# Mutating a minibinder against a Bacillota aminoacyl-tRNA synthetase-family protein

The surface covered by this binder was mostly loops, with a few stretches of helix, and offered a proline and a phenylalanine amid polar and charged side chains. It belonged to a Bacillota protein containing a class II aminoacyl-transfer RNA synthetase domain. The 93-residue minibinder lay against it with its second and third helices. All structures and binding outcomes here were computed from models of the complex, not measured.

Target sequence: MEKLTITQQKRITELNGDIMLLKKEFETKEERDKFFREAEKELVQKSRNNLKQLLNEKHVPTTVSGGRILEEWLTSEGFTKVITPTMISREMLAGMTIDQEHKLFDQVFWLDQKKCLRPMLAPNLYVVMRELRRITNEAVKIYEIGSCFRKESQGAQHLNEFTMLNCVELAEIEEGGQLEELKRLAKKSMEVLEIPKSRYELVIEKSTVYGHTMDIEVNGLEVASGSYGPHALDANWGIFDTWVGFGFGIERLIMAMSGSRTIKRFGKSIIFLDGEPLNI

Starting binder sequence: NPVLDAALAELDADEARLQEQYKDNPAIVAFLTKKNHIARIHVRNGHEQFEGELEKKGRGWDAAGLEKLRQILQHIIDQFREHLAYNIAKMLQ

This is the structural model for those sequences.
């Protein structure tokens, strides 16, 4: 008859409580509240033990270790790490066709009329790969991992600051081989993360606007998106070679692997530490 | 359709002229062959992208749409010409 209150449910969720706890029913409010207090006490103790273990071990945050696995793989594949600015110009976004009429424009953190916090890595990587290609006349294989920023609505699956890993290989794959290279990269990324085939799907979408994309879904959540060129945007950036690239959302990847229903627990936070609540 | 055909014909004509101009330079000949193949793909993809945008809006081709396509494809060709000029100059060094 009685169910946990909305406040009690939010507390159980905050404490990483099993979803079955949220579904319990009680004959009286007294029984409900006693159950809640006992459940909260156990969950708090578990989190305190986990935080104590975190301090006593050589802990690496899960987003860092997950990113590191992907970086080691990409380095072994011959990709070179680059680091590019987090503050970018309005012109850089315009080159991605993000102008005042684009949906993403209103989600950008503008610093002034001319500069913003980057909502994506792609425009910087277009510049770097163009310049490296022009200078060296070699295939260009680069990746970057770093913060991106978007104004998001409230929700379990959105962060205003998040970590992207983008990789791209320019002039490496012959025309016609790009989709197979996307498949290879996607499968290899899951293999190095030790995500079995039963837990991920590769979703190919044929877009009339941008050609083929390949998304990686882990436990039903999109964690990465790949695309290839020649692409409609490339001319804006002076790119006239084939390319293949993937973008990974690191926090989404960690959320999907953990089975959690909320992403903010894995973002940069002073309310959670590597998934553990601090309000305990 | 006719705007796309004109753009592809412009690329073909440019390639023919450059291939004759540099016929005695095998590196430039190979470069031109490869890059013009890629450029034709860019032009076709630009057309396909804009066609998809019209379809998304429930629009057919009209004079304004054809002029917008012409501008899109000309931009691609202009950027490609700059790309070729830079690389050929570098190869002649």
């Amino acid at each position: 008859m009685e169910k946990l209150t909305i406040t009690q449910q939010k507390r159980i969720t905050e404490l990483n409580g099993d979803i079955m706890l949220l579904k319990k029913e009680f004959e009286t409010k007294e029984e409900r509240d006693k159950f809640f207090r006992e459940a909260e006490k156990e969950l708090v103790q578990k989190s305190r033990n986990n935080l104590k273990q975190l301090l006593n071990e050589k802990h690496v945050p899960t987003t860092v270790s997950g990113g590191r696995i992907l970086e080691e793989w990409l380095t072994s594949e011959g990709f070179t790490k680059v680091i590019t600015p987090t503050m970018i110009s309005r012109e850089m976004l315009a080159g991605m066709t993000i102008d005042q009429e684009h949906k993403l424009f209103d989600q950008v953190f503008w610093l002034d009329q001319k500069k913003c916090l980057r909502p994506m890595l792609a425009p910087n990587l277009y510049v770097v790969m163009r310049e490296l290609r022009r200078i060296t006349n070699e295939a260009v294989k680069i990746y970057e991992i770093g913060s991106c920023f978007r104004k998001e609505s409230q929700g379990a699956q959105h962060l205003n600051e998040f970590t992207m890993l983008n990789c791209v290989e320019l002039a490496e794959i012959e025309e016609g081989g790009q989709l197979e290279e996307l498949k290879r990269l996607a499968k290899k990324s899951m293999e190095v993360l030790e995500i079995p085939k039963s837990r991920y799907e590769l979703v190919i979408e044929k877009s009339t606007v941008y050609g083929h994309t390949m998304d990686i879904e882990v436990n039903g959540l999109e964690v990465a998106s790949g695309s290839y060129g020649p692409h409609a945007l490339d001319a804006n950036w002076g790119i006239f070679d084939t390319w293949v690239g993937f973008g990974f959302g690191i926090e989404r990847l960690i959320m999907a692997m953990s089975g959690s229903r909320t992403i903010k627990r894995f973002g940069k936070s002073i309310i959670f530490l590597d998934g553990e609540p601090l309000n305990i | 359709n006719p705007v796309l055909d004109a753009a592809l014909a412009e690329l073909d004509a440019d390639e023919a002229r450059l291939q004759e101009q540099y016929k005695d330079n095998p590196a430039i000949v190979a470069f031109l062959t490869k890059k013009n193949h890629i450029a034709r793909i860019h032009v076709r993809n630009g057309h396909e992208q804009f066609e998809g945008e019209l379809e998304k809006k429930g629009r057919g081709w009209d004079a304004a749409g054809l002029e917008k396509l012409r501008q899109i494809l000309q931009h691609i060709i202009d950027q490609f010409r700059e790309h070729l000029a830079y690389n050929i100059a570098k190869m002649l060094q």

A script chose the mutations, and each candidate was built from and compared with the current lead, initially the starting design. All mutations were in the binder; residues mentioned with numbers above 100 belong to the target.

## Phenylalanine in place of Tyr86, isoleucine in place of Lys90

Predicted binding was reduced, and the lead stayed. On helix 3, Phe86 rested against target Arg134 as tyrosine had. Lys90 had hydrogen-bonded to the backbone of Arg134 and Ile135, which isoleucine's side chain cannot do. That loss may explain the decline, though neither mutation was tested alone.

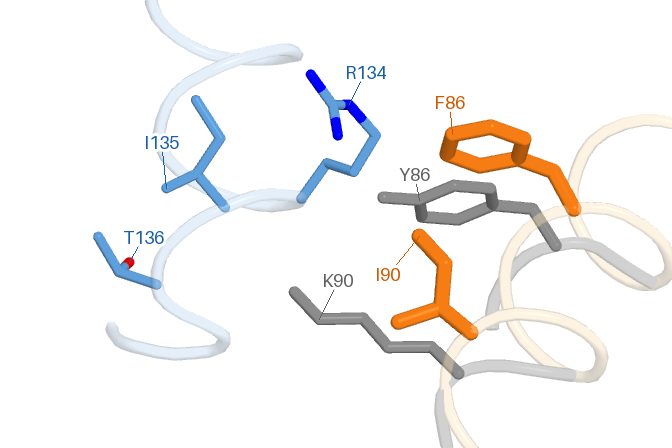
Ile90 and Phe86 near target Arg134, Ile135 and Thr136, with old side chains in gray, new ones in orange and target residues in blue. Throughout, dashed lines are the polar contacts of just the one model drawn; the text follows the consensus of the predictions, so the two can differ.

## Glutamine in place of Phe80, arginine in place of Lys90

This candidate underperformed badly in silico and was dropped. It could not be placed reliably on the target, so its contacts were unknown. Phe80 had packed against target Phe240, and a polar amide may have suited that greasy spot poorly, but arginine could also have contributed.

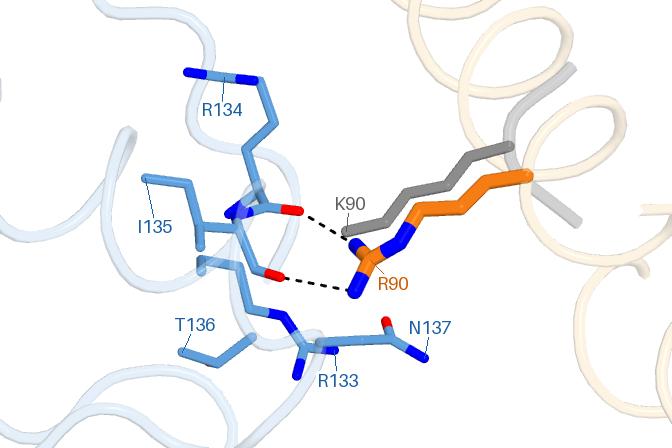
Arginine in place of Lys90, near target Arg133, Arg134 and Ile135.

## Methionine in place of Ile38, valine in place of Phe80

Predicted binding was essentially unchanged, and the starting design remained the lead. On helix 2, Met38 kept isoleucine's contact with target Pro230 but traded Phe240 for Asp241. Val80 still touched Phe240, suggesting that a smaller nonpolar group could serve there. Binder His37 gained a hydrogen bond to target Glu175, while Asn45 lost one to Pro230.

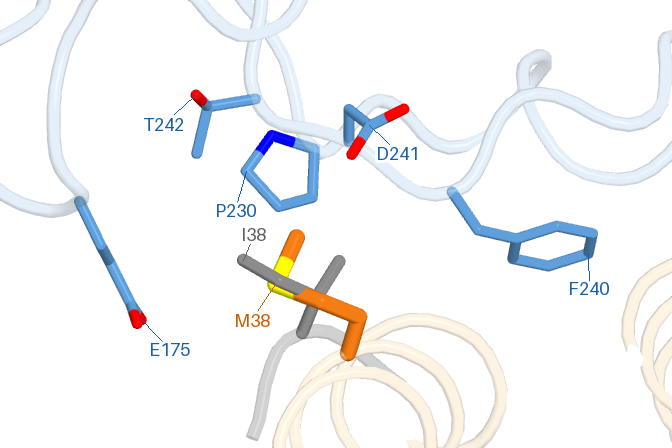
Methionine in place of Ile38, near target Pro230, Phe240 and Asp241.

## Tyrosine in place of Phe50

The mutation made no clear difference to predicted binding and was not kept. Neither ring at this helix 2 position touched the target consistently. A new hydrogen bond from binder His42 to the backbone of target His231 brought no evident benefit.

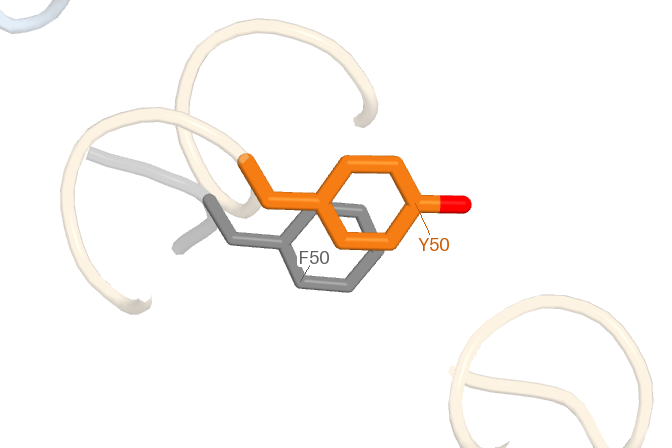
Tyrosine in place of Phe50, with no target residue close enough to draw.

## Glutamine in place of Leu66, lysine in place of Gln79

The pair was predicted to strengthen binding, and both mutations entered the current lead. Position 66 on helix 3 had no lasting target contact before or after, and Lys79 lay against target Ala235 and Phe240 just as glutamine had. The contacts did not explain the gain.

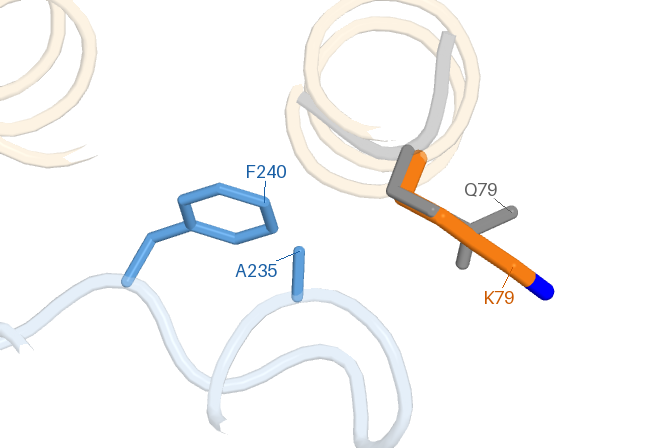
Lysine in place of Gln79, beside target Ala235 and Phe240.

## Arginine in place of Glu48, proline in place of Lys79

Predicted binding was weaker, so both mutations were discarded. Position 48 on helix 2 only grazed the target loop around Val209 with either residue. Pro79 kept Phe240 but lost Ala235, and binder His75 lost its hydrogen bond to target Asn236. Proline lacks a backbone amide hydrogen and may have distorted helix 3.

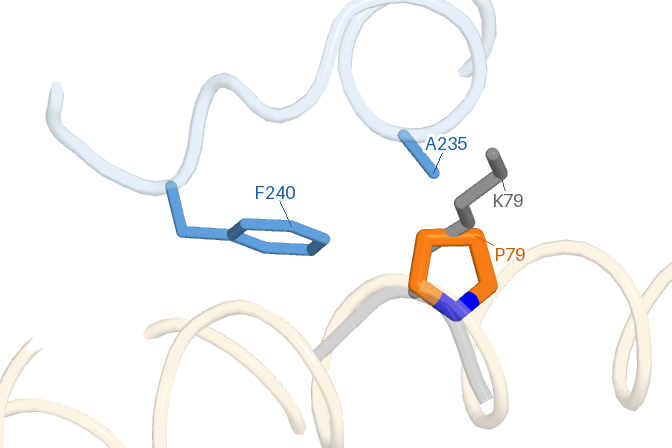
Proline in place of Lys79, beside target Ala235 and Phe240.

## Alanine in place of Gly65, tyrosine in place of His83

This candidate outperformed the current lead in silico and replaced it. Tyr83 packed against target Phe240 as histidine had, perhaps more fully with its larger ring. Position 65 remained off the interface, but alanine favors helices more than glycine and may have steadied helix 3. Either mutation could have been responsible.

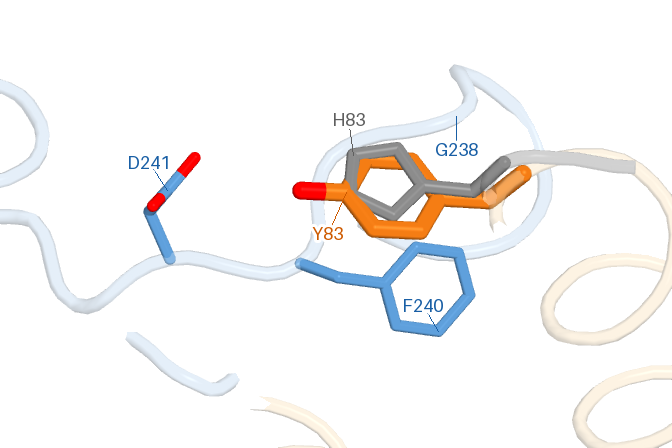
Tyrosine in place of His83, near target Gly238, Phe240 and Asp241.

## Leucine in place of Ile41, tyrosine in place of His42

These mutations were predicted to impair binding severely and were left behind. On helix 2, Leu41 only brushed target Glu175 and Pro230, where isoleucine had packed. Tyr42 kept histidine's contacts with Pro230, Asp234 and Phe240, reached Ala235, and traded a hydrogen bond to His231 for bonds to Asp234 and the Ile239 backbone. Binder Lys79 slipped off Phe240. The bulky ring may have pushed its neighbors out of position despite its added contacts.

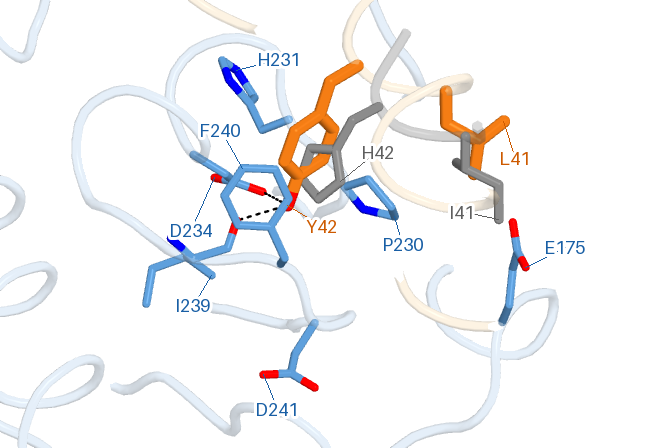
Tyr42 and Leu41 near target Glu175, Pro230, Asp234, Ile239 and Phe240.

## Lysine in place of His42, isoleucine in place of Tyr83

Predicted binding fell sharply, and the lead was retained. Modeling gave no trustworthy arrangement of the complex. Both original residues had touched target Phe240, so placing a charge at 42 or removing the ring at 83 might have disrupted that packing.

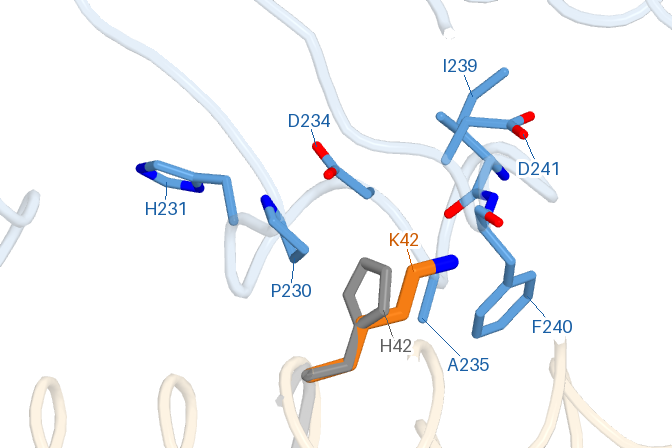
Lysine in place of His42, laid onto the earlier design's pose near target Pro230, Asp234 and Phe240.

## Methionine in place of His42

Predicted binding was greatly improved, and this candidate became the current lead. Met42 gave up histidine's hydrogen bond to the target His231 backbone, kept Pro230, Asp234 and Phe240, and added packing against His231 and Ala235. A flexible, uncharged chain probably fitted this partly nonpolar hollow better than a rigid ring.

The neighbors adjusted too: binder His37 hydrogen-bonded to target Glu175 and Ile41 reached Tyr210, while Asn45 lost its bond to Pro230 and Lys79 left Phe240.

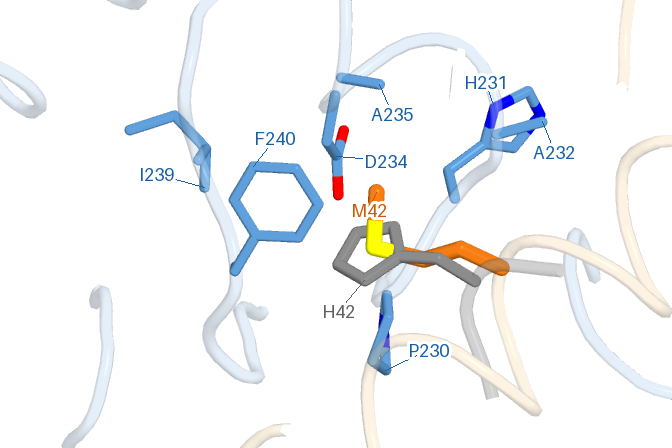
Methionine in place of His42, among target Pro230, His231, Asp234, Ala235 and Phe240.

## Proline in place of Glu48, threonine in place of Tyr86

The candidate underperformed in silico and was set aside. In the current lead, Glu48 hydrogen-bonded to target Thr208 and the Val209 backbone, and Tyr86 leaned on Arg134. Neither replacement held a contact, and binder His37 let go of Glu175. Proline may also have bent helix 2.

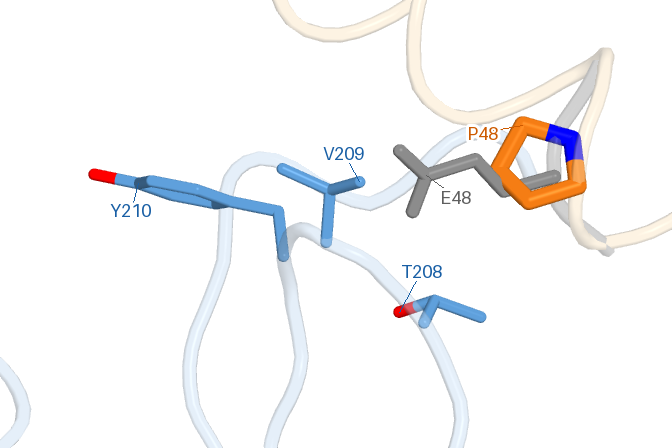
Proline in place of Glu48, near target Thr208, Val209 and Tyr210.

## Leucine in place of Lys79, glutamine in place of Tyr86

Predicted binding stayed about level, so the lead did not change. Leu79 packed against target Ala235 as lysine had, suggesting that a positive charge was not essential there. Gln86 lost tyrosine's contact with Arg134, which therefore appeared dispensable unless leucine compensated.

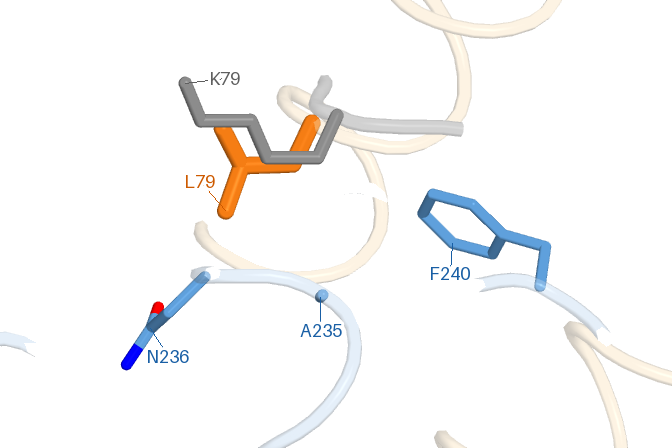
Leucine in place of Lys79, near target Ala235, Asn236 and Phe240.

## Valine in place of Ile41, aspartate in place of Glu48

The pair neither improved nor impaired predicted binding appreciably and was not adopted. Val41, branched near the backbone like isoleucine, held target Glu175 and Pro230 but lost Tyr210. The shorter Asp48 gave up glutamate's hydrogen bonds and only skimmed Val209. Those bonds thus seemed to matter little, making helix distortion a plausible reason for the earlier decline with Pro48.

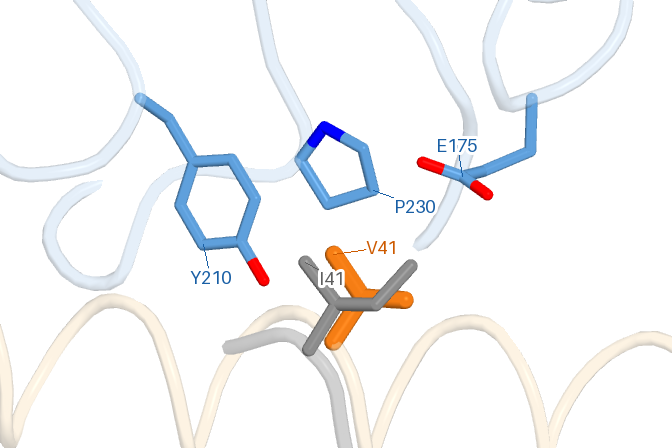
Valine in place of Ile41, near target Glu175, Tyr210 and Pro230.

## Aspartate in place of Asn45, tryptophan in place of Ile76

Predicted binding was much weaker, and neither mutation was kept. Asp45 on helix 2 retained a hydrogen bond to the target Ala232 backbone, but its packing moved from His231 to Val209 and Ala232. Trp76 on helix 3 touched Ala232 and Ala235 as isoleucine had, while binder His75 lost its bond to Asn236. A partly buried charge or an oversized ring could have been the cause.

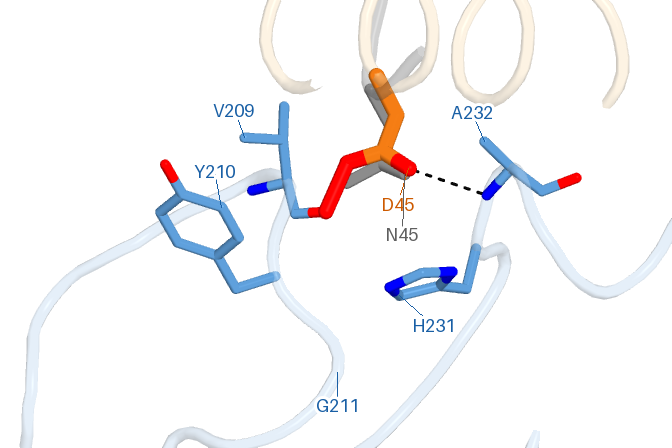
Aspartate in place of Asn45, near target Val209, His231 and Ala232.

## What the target wanted from a binder

The best design overall carried Met42, Ala65, Gln66, Lys79 and Tyr83. Its predicted binding was far stronger than the starting design's, and its interface was modeled with confidence.

Final binder sequence: NPVLDAALAELDADEARLQEQYKDNPAIVAFLTKKNHIARIMVRNGHEQFEGELEKKGRGWDAAAQEKLRQILQHIIDKFREYLAYNIAKMLQ

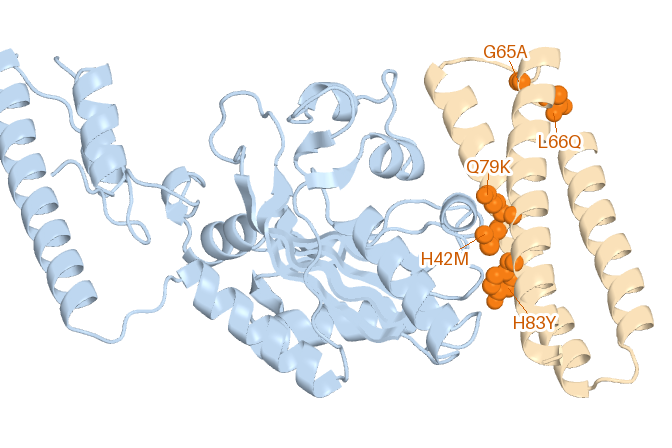
The final complex, with the target in pale blue, the binder in pale orange and side chains that differ from the start as orange spheres.

The predictions favored nonpolar packing around target Pro230, Ala235 and Phe240. Methionine at binder position 42 was the only gain traced to a single mutation. Around it, the preferred designs had nonpolar side chains at 38 and 80, isoleucine or valine at 41, isoleucine at 76 and tyrosine at 83. Position 79 accepted lysine or leucine, and the contacts at 48 and 86 looked negotiable.

At the polar rim, the final design paired binder Lys35 with target Asp241, His37 with Glu175, Asn45 with the Ala232 backbone, His75 with Asn236 and Lys90 with the Arg134 backbone, though none of these bonds was tested in isolation.

The predictions disfavored candidates with proline in the contacting helices, tyrosine or lysine at 42, glutamine at 80, a replacement for Lys90, or Asp45 together with Trp76. Each warning came from paired mutations, so the individual causes remained uncertain.